# Nanobody design against a RyR domain protein

Target, a RyR domain protein: MDTNERRAIFVYEGARLHATYLKCPVVPTPWDEREGDFKEQFVELISNLISGKRKFQDFEEAHDSWVKKYLEMGWRYGEKYDPANRIHPDLVPYEELDPREKVKDEVFLRLVEIAKDCIW

Starting nanobody, numbered sequentially along the chain: QVQLQESGGGLVQAGDSLRLSCTTSGSTFSSLIMGWFRQAPGEEREFGASIYSDGSTYYADSVKGRFTISRDNAKNTVYLQMNSLKAEDTAVYYCAARTDLSEFPVLFMDYWGQGTQVTVSS

Predicted structure:
């Protein structure tokens, strides 16, 4: 298993563990249950964040952009996460976002930093 | 890195049908949300249709019933079948791919093709 994959798994499962602990409205699916294409895409994403090819933007701006695009594609707000029916509890303005969901973004970046420094 | 290339545009008459294709390269196709958007002269780009990795679809009201989006994961291709074309369907049609990172919204990414012209004459 190469370094980039080990780092991606660490970040993914660390974020999932944190979301589980906080009982977040949205908890990532276990890594081992994800499709191969998804895993490859996520590995590339983490690699780009670590190398600096991709920079993390303002969280509020990123969130509000995501909300606009998902509403456009037929997703709707609902209290319970139900991706099969395109329902998402985070489809609200950033200032109304559950604080536990906001913390996930900061924790995610810290996990990327840890992976960069500590996972070979 | 996802790269998109549209084809199949052209000049047709009102009432005709036309099929657009969009082939993806680079990253993984089957995990992407694929979509078609269009931009008429002097207007903003508008959503037309999307298709998810599980095959489910969503359509804008303006095209519902006339347009059909489909995907062929083996060929890394998404199609837009446009029937009963009208002059108001004249636009540049853009293929788009969006990462399905609903569990990590801040990591959302989208990718766009260069567009293909569709012109419907009366």

All structures here are computer models, and every effect on binding is predicted from them rather than measured.

## The CDR3 loop and its surroundings

Round 1 changes proline 105 to glutamate and phenylalanine 108 to leucine in the nanobody's CDR3. Both original residues rest on the target's Trp66, and the phenylalanine also meets Lys69 and Tyr70. The variant is predicted to bind much less strongly, so the starting design remains the template. Glu105 hydrogen-bonds to the target's His63 but sits near its Asp90, Glu101 and Asp105, while Leu108 no longer packs on Tyr70. Charge repulsion and lost packing could both contribute.

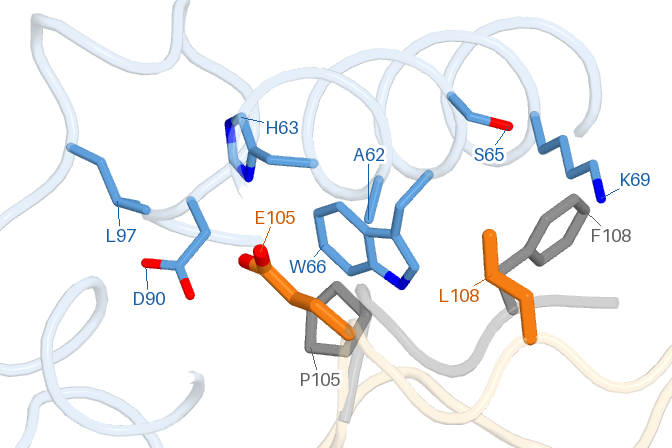
Proline 105 to glutamate and phenylalanine 108 to leucine near the target's Trp66, Lys69 and Asp90, with old side chains gray, new ones orange and target residues blue. Each close-up shows one of several predicted models, with close polar atoms joined by dashes; the text goes by what most predictions agree on, which may be fewer bonds.

Round 2 changes valine 106 to isoleucine, where the valine touches the target's Phe56 and Asp105. With this change, the predicted verdict is improved binding, and the variant becomes the template. Ile106 keeps both contacts, adds the target's Phe59, Phe108 and Leu109, and forms a backbone hydrogen bond to Arg54. The extra carbon likely fills a hydrophobic pocket more completely.

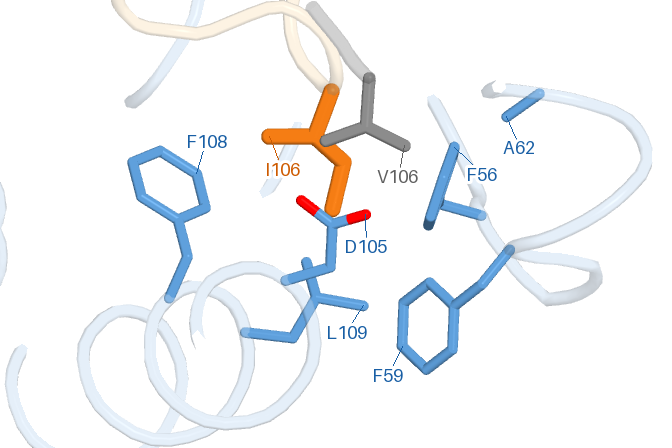
Valine 106 to isoleucine among the target's Phe56, Phe59, Phe108 and Leu109.

Round 3 changes serine 56 to glutamine in CDR2 and leucine 107 to aspartate in CDR3. The serine hydrogen-bonds to the target's Arg86, and the leucine packs against its Phe42, Leu45 and Phe108. This variant is one to drop, with weaker binding predicted. Gln56 bonds to the target's Ala84 backbone instead, and Asp107 leaves the hydrophobic cluster for Ser65 and a salt bridge with Lys69. These polar contacts may not repay the lost packing, though either change could be responsible.

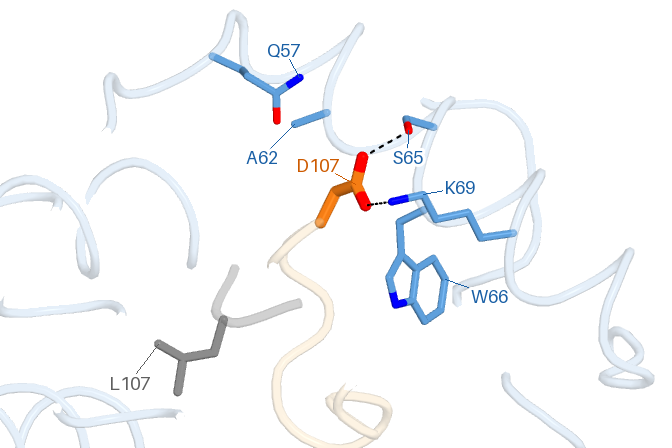
Leucine 107 to aspartate near the target's Ser65 and Lys69, with the old binder laid onto the new pose.

Round 4 changes proline 105 to arginine, again replacing the ring that lies on the target's Trp66. The variant is predicted to bind less strongly and is set aside. Arg105 forms salt bridges with the target's Asp90 and Asp105, but the neighboring Ile106 loses its hold on the target's Arg54 and Phe108. Since even a complementary charge does not help, proline may matter chiefly for shaping the loop.

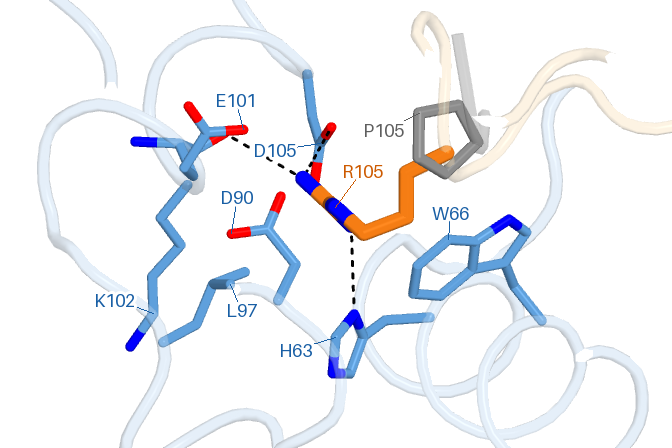
Proline 105 to arginine near the target's His63, Trp66, Asp90 and Asp105.

Round 5 changes phenylalanine 104 to isoleucine and aspartate 110 to tryptophan. The phenylalanine sits among the target's Tyr12, Pro28, Phe42 and Phe108, and the aspartate pairs with its Lys69. If both changes are introduced, binding is expected to suffer, so the template stays. Ile104 misses Pro28, and Trp110 trades the salt bridge for contact with Met73. Either loss could explain the result.

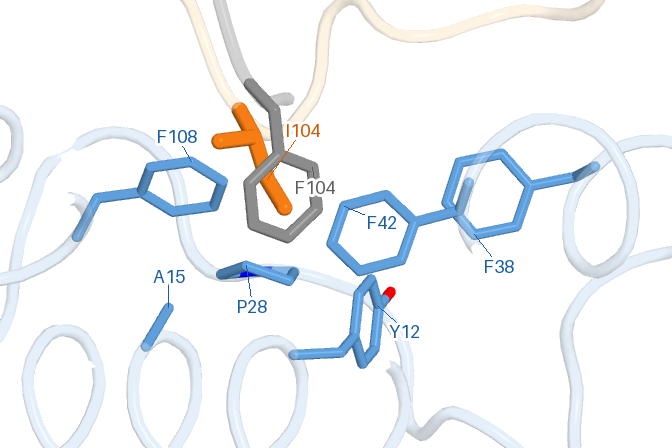
Phenylalanine 104 to isoleucine among the target's Tyr12, Pro28, Phe42 and Phe108.

## CDR2 and the middle of CDR3

Round 6 changes aspartate 54 to glutamate in CDR2, where the aspartate makes no consistent target contact in the current template. The variant is dropped, as predicted binding is worse. Glu54 reaches the target's Arg86 for a salt bridge, while the distant Ile106 loses contact with the target's Phe108 and Leu109. A shift in pose may cost more than the charge pair provides.

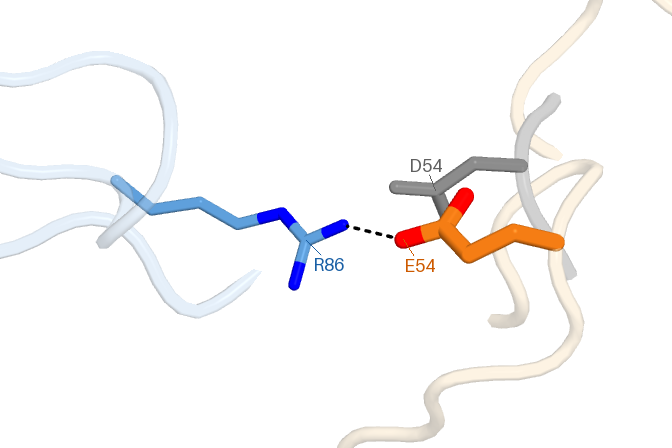
Aspartate 54 to glutamate beside the target's Arg86.

Round 7 changes tyrosine 52 to isoleucine and phenylalanine 104 to tryptophan. The tyrosine hydrogen-bonds to the target's Trp75 and Met73 backbone and leans on Arg86, while the phenylalanine occupies the pocket by Tyr12 and Phe42. The variant is expected to bind far more weakly and is discarded. Ile52 only grazes Arg86, and Trp104 gains the target's Ala15 but loses Tyr12 and Phe42. Missing hydrogen bonds and a poorly fitting ring are both plausible causes.

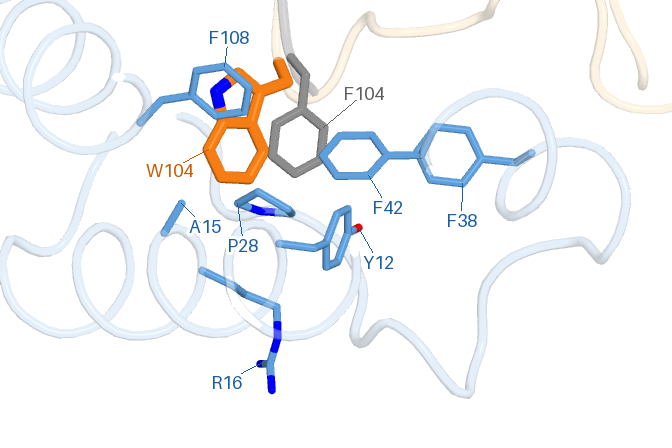
Phenylalanine 104 to tryptophan near the target's Tyr12, Ala15, Pro28 and Phe42.

Round 8 changes leucine 101 to phenylalanine and serine 102 to proline. The leucine touches the target's Phe38 and Gln41, while the serine lies against Tyr70 and Trp75 and hydrogen-bonds to Tyr81 and His88. The predicted verdict for the pair is an improvement, and both changes enter the template. Phe101 extends to the target's Phe42 and Leu45. Pro102 keeps the packing and the backbone bond to His88, and the nanobody's Glu103 takes over the bond to Tyr81. Broader packing and a stiffer loop may each help, but their effects cannot be separated.

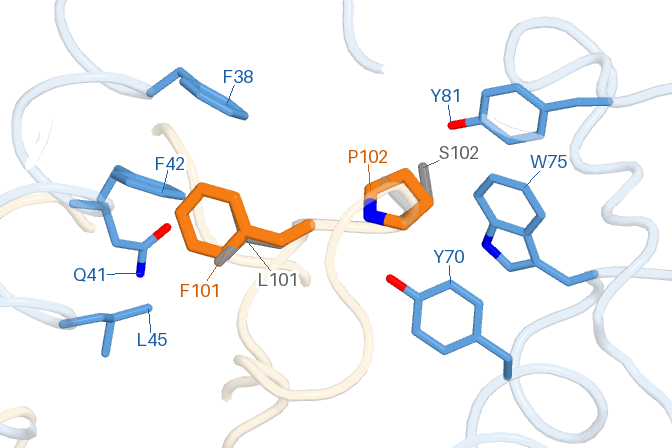
Leucine 101 to phenylalanine and serine 102 to proline near the target's Phe38, Phe42, Leu45, Tyr70 and Trp75.

Round 9 changes tyrosine 58 to tryptophan, where the tyrosine covers the target's Glu72, Met73 and Gly74. The variant brings no clear predicted gain or loss, so the tyrosine stays. Trp58 still covers Met73 and Gly74 and hydrogen-bonds to the Glu72 backbone. Either ring seems to suit this surface.

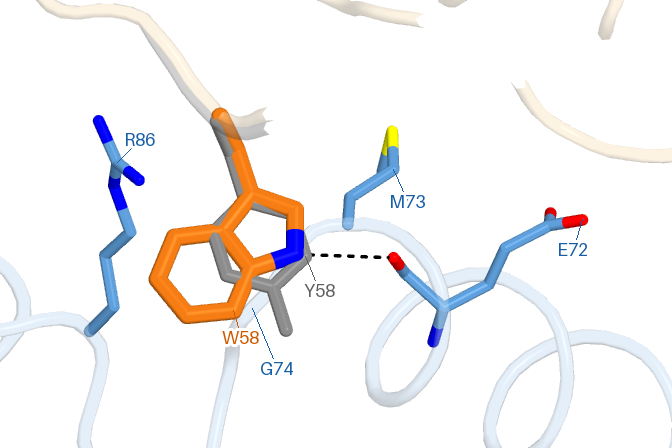
Tyrosine 58 to tryptophan over the target's Glu72, Met73 and Gly74.

## The base and hydrophobic stretch of CDR3

Round 10 changes arginine 98 to lysine and isoleucine 106 to threonine. The arginine packs on the target's Lys69 and Met73 and pairs with Glu72, while the isoleucine fills the pocket by Phe56 and Leu109. The variant is predicted to bind much less strongly, leaving the template unchanged. Lys98 lacks the salt bridge and lies near the like-charged Lys69. Thr106 leaves the hydrophobic residues to hydrogen-bond with the target's Asp105. Both losses may contribute.

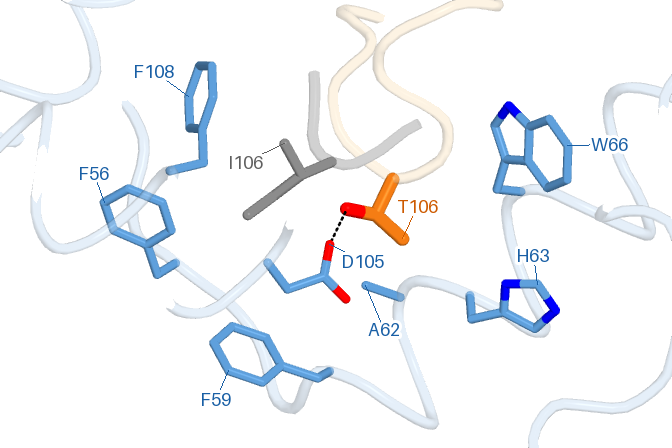
Isoleucine 106 to threonine near the target's Phe56, Ala62, His63 and Asp105.

Round 11 changes phenylalanine 104 to valine and proline 105 to phenylalanine, which respectively occupy the target's Tyr12 pocket and rest on its Trp66. If these are introduced, a large loss of binding is expected, and neither is kept. Val104 retains the same partners with a smaller side chain. Phe105 moves from Trp66 into the pocket used by Ile106, which loses contact with the target's Arg54 and Phe108. This suggests a rearranged loop, though looser packing at 104 may also count.

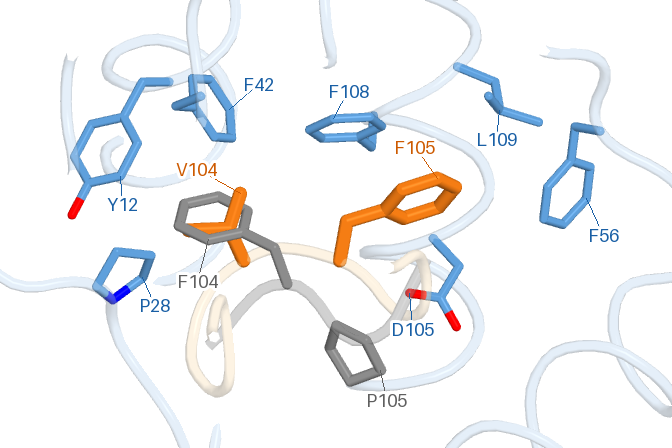
Phenylalanine 104 to valine and proline 105 to phenylalanine near the target's Tyr12, Phe42, Phe56 and Leu109.

## Contacts around the target's Met73, Asp37 and Lys69

Round 12 changes isoleucine 33 to valine in CDR1, where the isoleucine touches the target's Met73. The variant is a keeper, predicted to bind better, and becomes the template. Val33 still touches Met73, and the nanobody's Tyr52 now packs there too. Its Ser50 and Asp100 gain hydrogen bonds to the target's Glu72 backbone and Tyr70, respectively. The smaller side chain may let its neighbors settle closer.

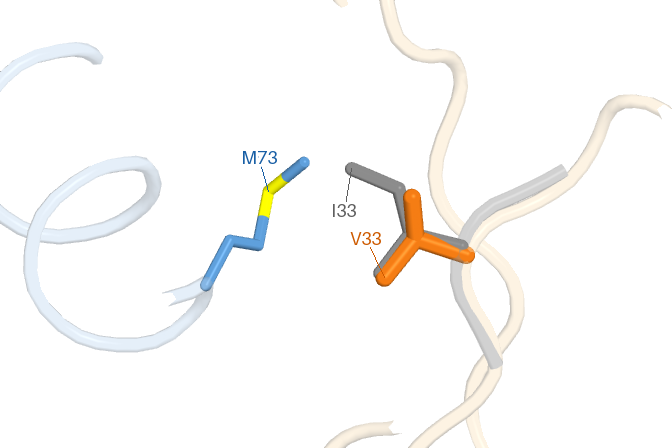
Isoleucine 33 to valine beside the target's Met73.

Round 13 changes tyrosine 52 to aspartate, removing the ring that engages the target's Met73, Trp75 and Arg86. The variant is expected to bind far less strongly and is not kept. Asp52 forms a salt bridge with Arg86 but loses both of the tyrosine's hydrogen bonds and its packing on Met73. One charge pair apparently cannot replace them.

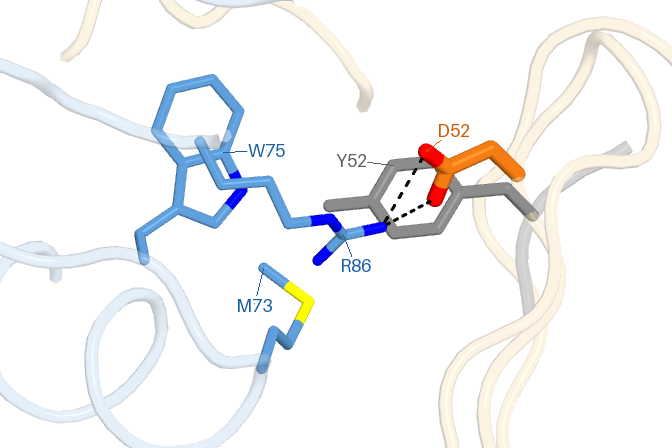
Tyrosine 52 to aspartate near the target's Met73, Trp75 and Arg86.

Round 14 changes serine 31 to phenylalanine, where the serine touches the target's Asp37 and hydrogen-bonds to Gln41. The predicted verdict is essentially no change, so the serine stays. Phe31 packs against Asp37, Phe38 and Gln41, which perhaps just offsets the lost hydrogen bond.

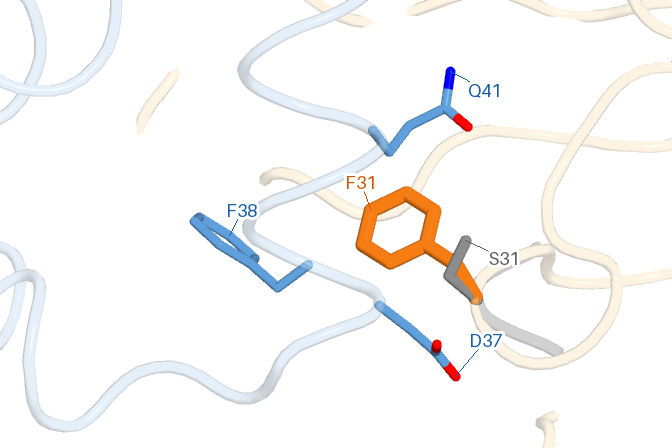
Serine 31 to phenylalanine near the target's Asp37, Phe38 and Gln41.

Round 15 changes tyrosine 52 to leucine, again at the site bordered by the target's Met73, Trp75 and Arg86. The variant is another to drop, with far weaker binding predicted. Leu52 touches only Arg86. Like isoleucine and aspartate, it likely lacks the reach and hydroxyl group needed to engage Met73 and Trp75.

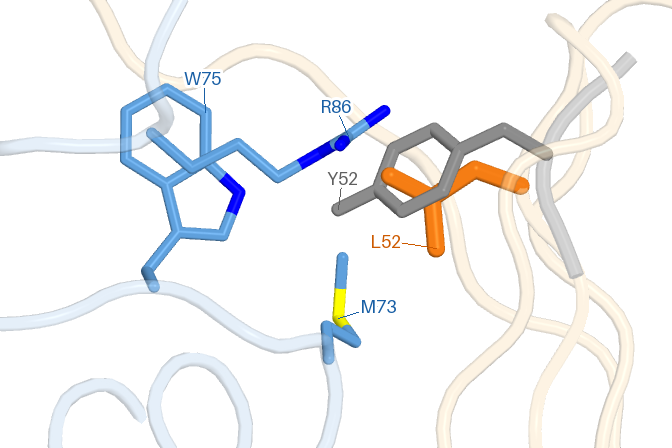
Tyrosine 52 to leucine near the target's Met73, Trp75 and Arg86.

Round 16 changes serine 30 to alanine, where the serine hydrogen-bonds to the target's Asp37. The variant is predicted to bind about as strongly, and the template stands. Ala30 only brushes Asp37, suggesting that the bond is worth little, perhaps because water can replace it.

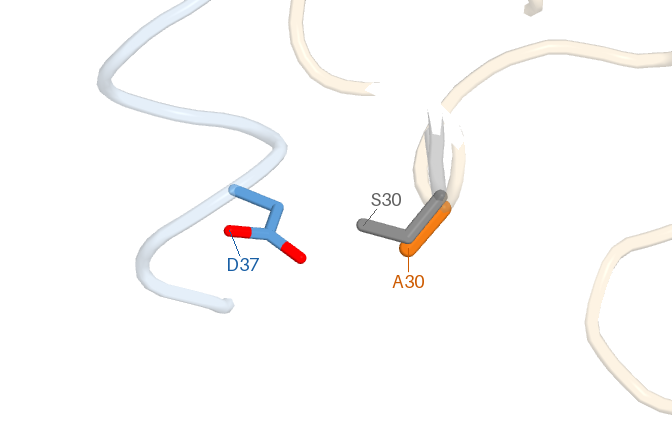
Serine 30 to alanine beside the target's Asp37.

Round 17 changes aspartate 110 to tyrosine at the base of CDR3, where the aspartate pairs with the target's Lys69. If this is introduced, binding is expected to weaken greatly, so the aspartate stays. Tyr110 packs on Lys69 and Met73, while the nanobody's Val33 and Ser50 lose their contacts with Met73 and Glu72. As with tryptophan here, the likely problem is a bulky ring replacing a salt bridge.

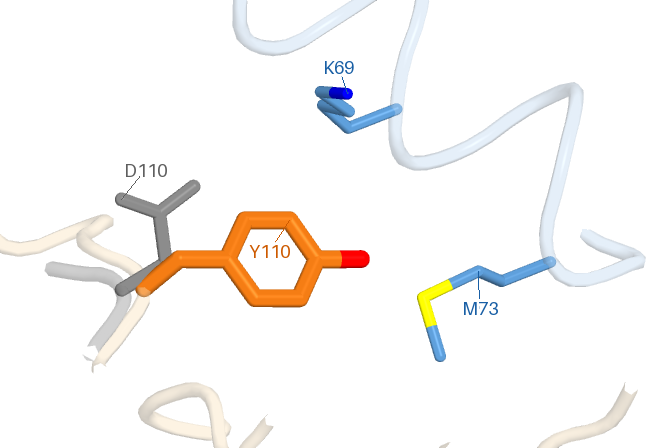
Aspartate 110 to tyrosine near the target's Lys69 and Met73.

## The complete interface

The best design is the template from round 12, carrying isoleucine 33 to valine, leucine 101 to phenylalanine, serine 102 to proline and valine 106 to isoleucine. It is predicted to bind far better than the starting nanobody, and its interface is modelled with confidence.

Final sequence: QVQLQESGGGLVQAGDSLRLSCTTSGSTFSSLVMGWFRQAPGEEREFGASIYSDGSTYYADSVKGRFTISRDNAKNTVYLQMNSLKAEDTAVYYCAARTDFPEFPILFMDYWGQGTQVTVSS

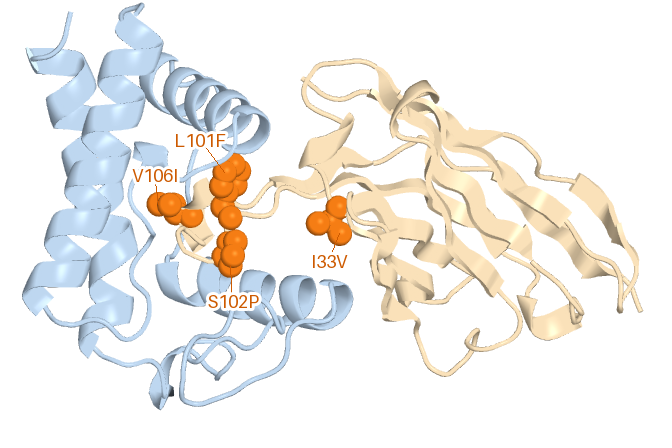
The final complex, with the target pale blue, the binder pale orange and side chains that differ from the start shown as orange spheres.

## What the target wants

The predictions favor a CDR3 that fits hydrophobic side chains into the target's nonpolar pockets. The nanobody's Ile106 suits the pocket at Phe56 and Leu109 better than valine does. Its Phe101, Phe104 and Leu107 gather around the target's Phe42, and its Phe108 lies on Trp66 and Tyr70, although these positions were varied only in pairs. Proline is favored at 105 and, together with Phe101, at 102.

Around this core, the models favor the nanobody's Tyr52 for hydrogen bonds to Met73 and Trp75, Asp110 for its salt bridge with Lys69, and a compact valine at 33. Arg98, paired with the target's Glu72, also appears worth keeping. Binder positions 30, 31 and 58 tolerate the changes tried.

The predictions argue against polar residues at binder positions 106 and 107, replacing Pro105 or Tyr52, and bulky rings at 110. They also caution against chasing new salt bridges, since those formed at 52, 54, 105 and 107 all come with lost contacts and weaker predicted binding.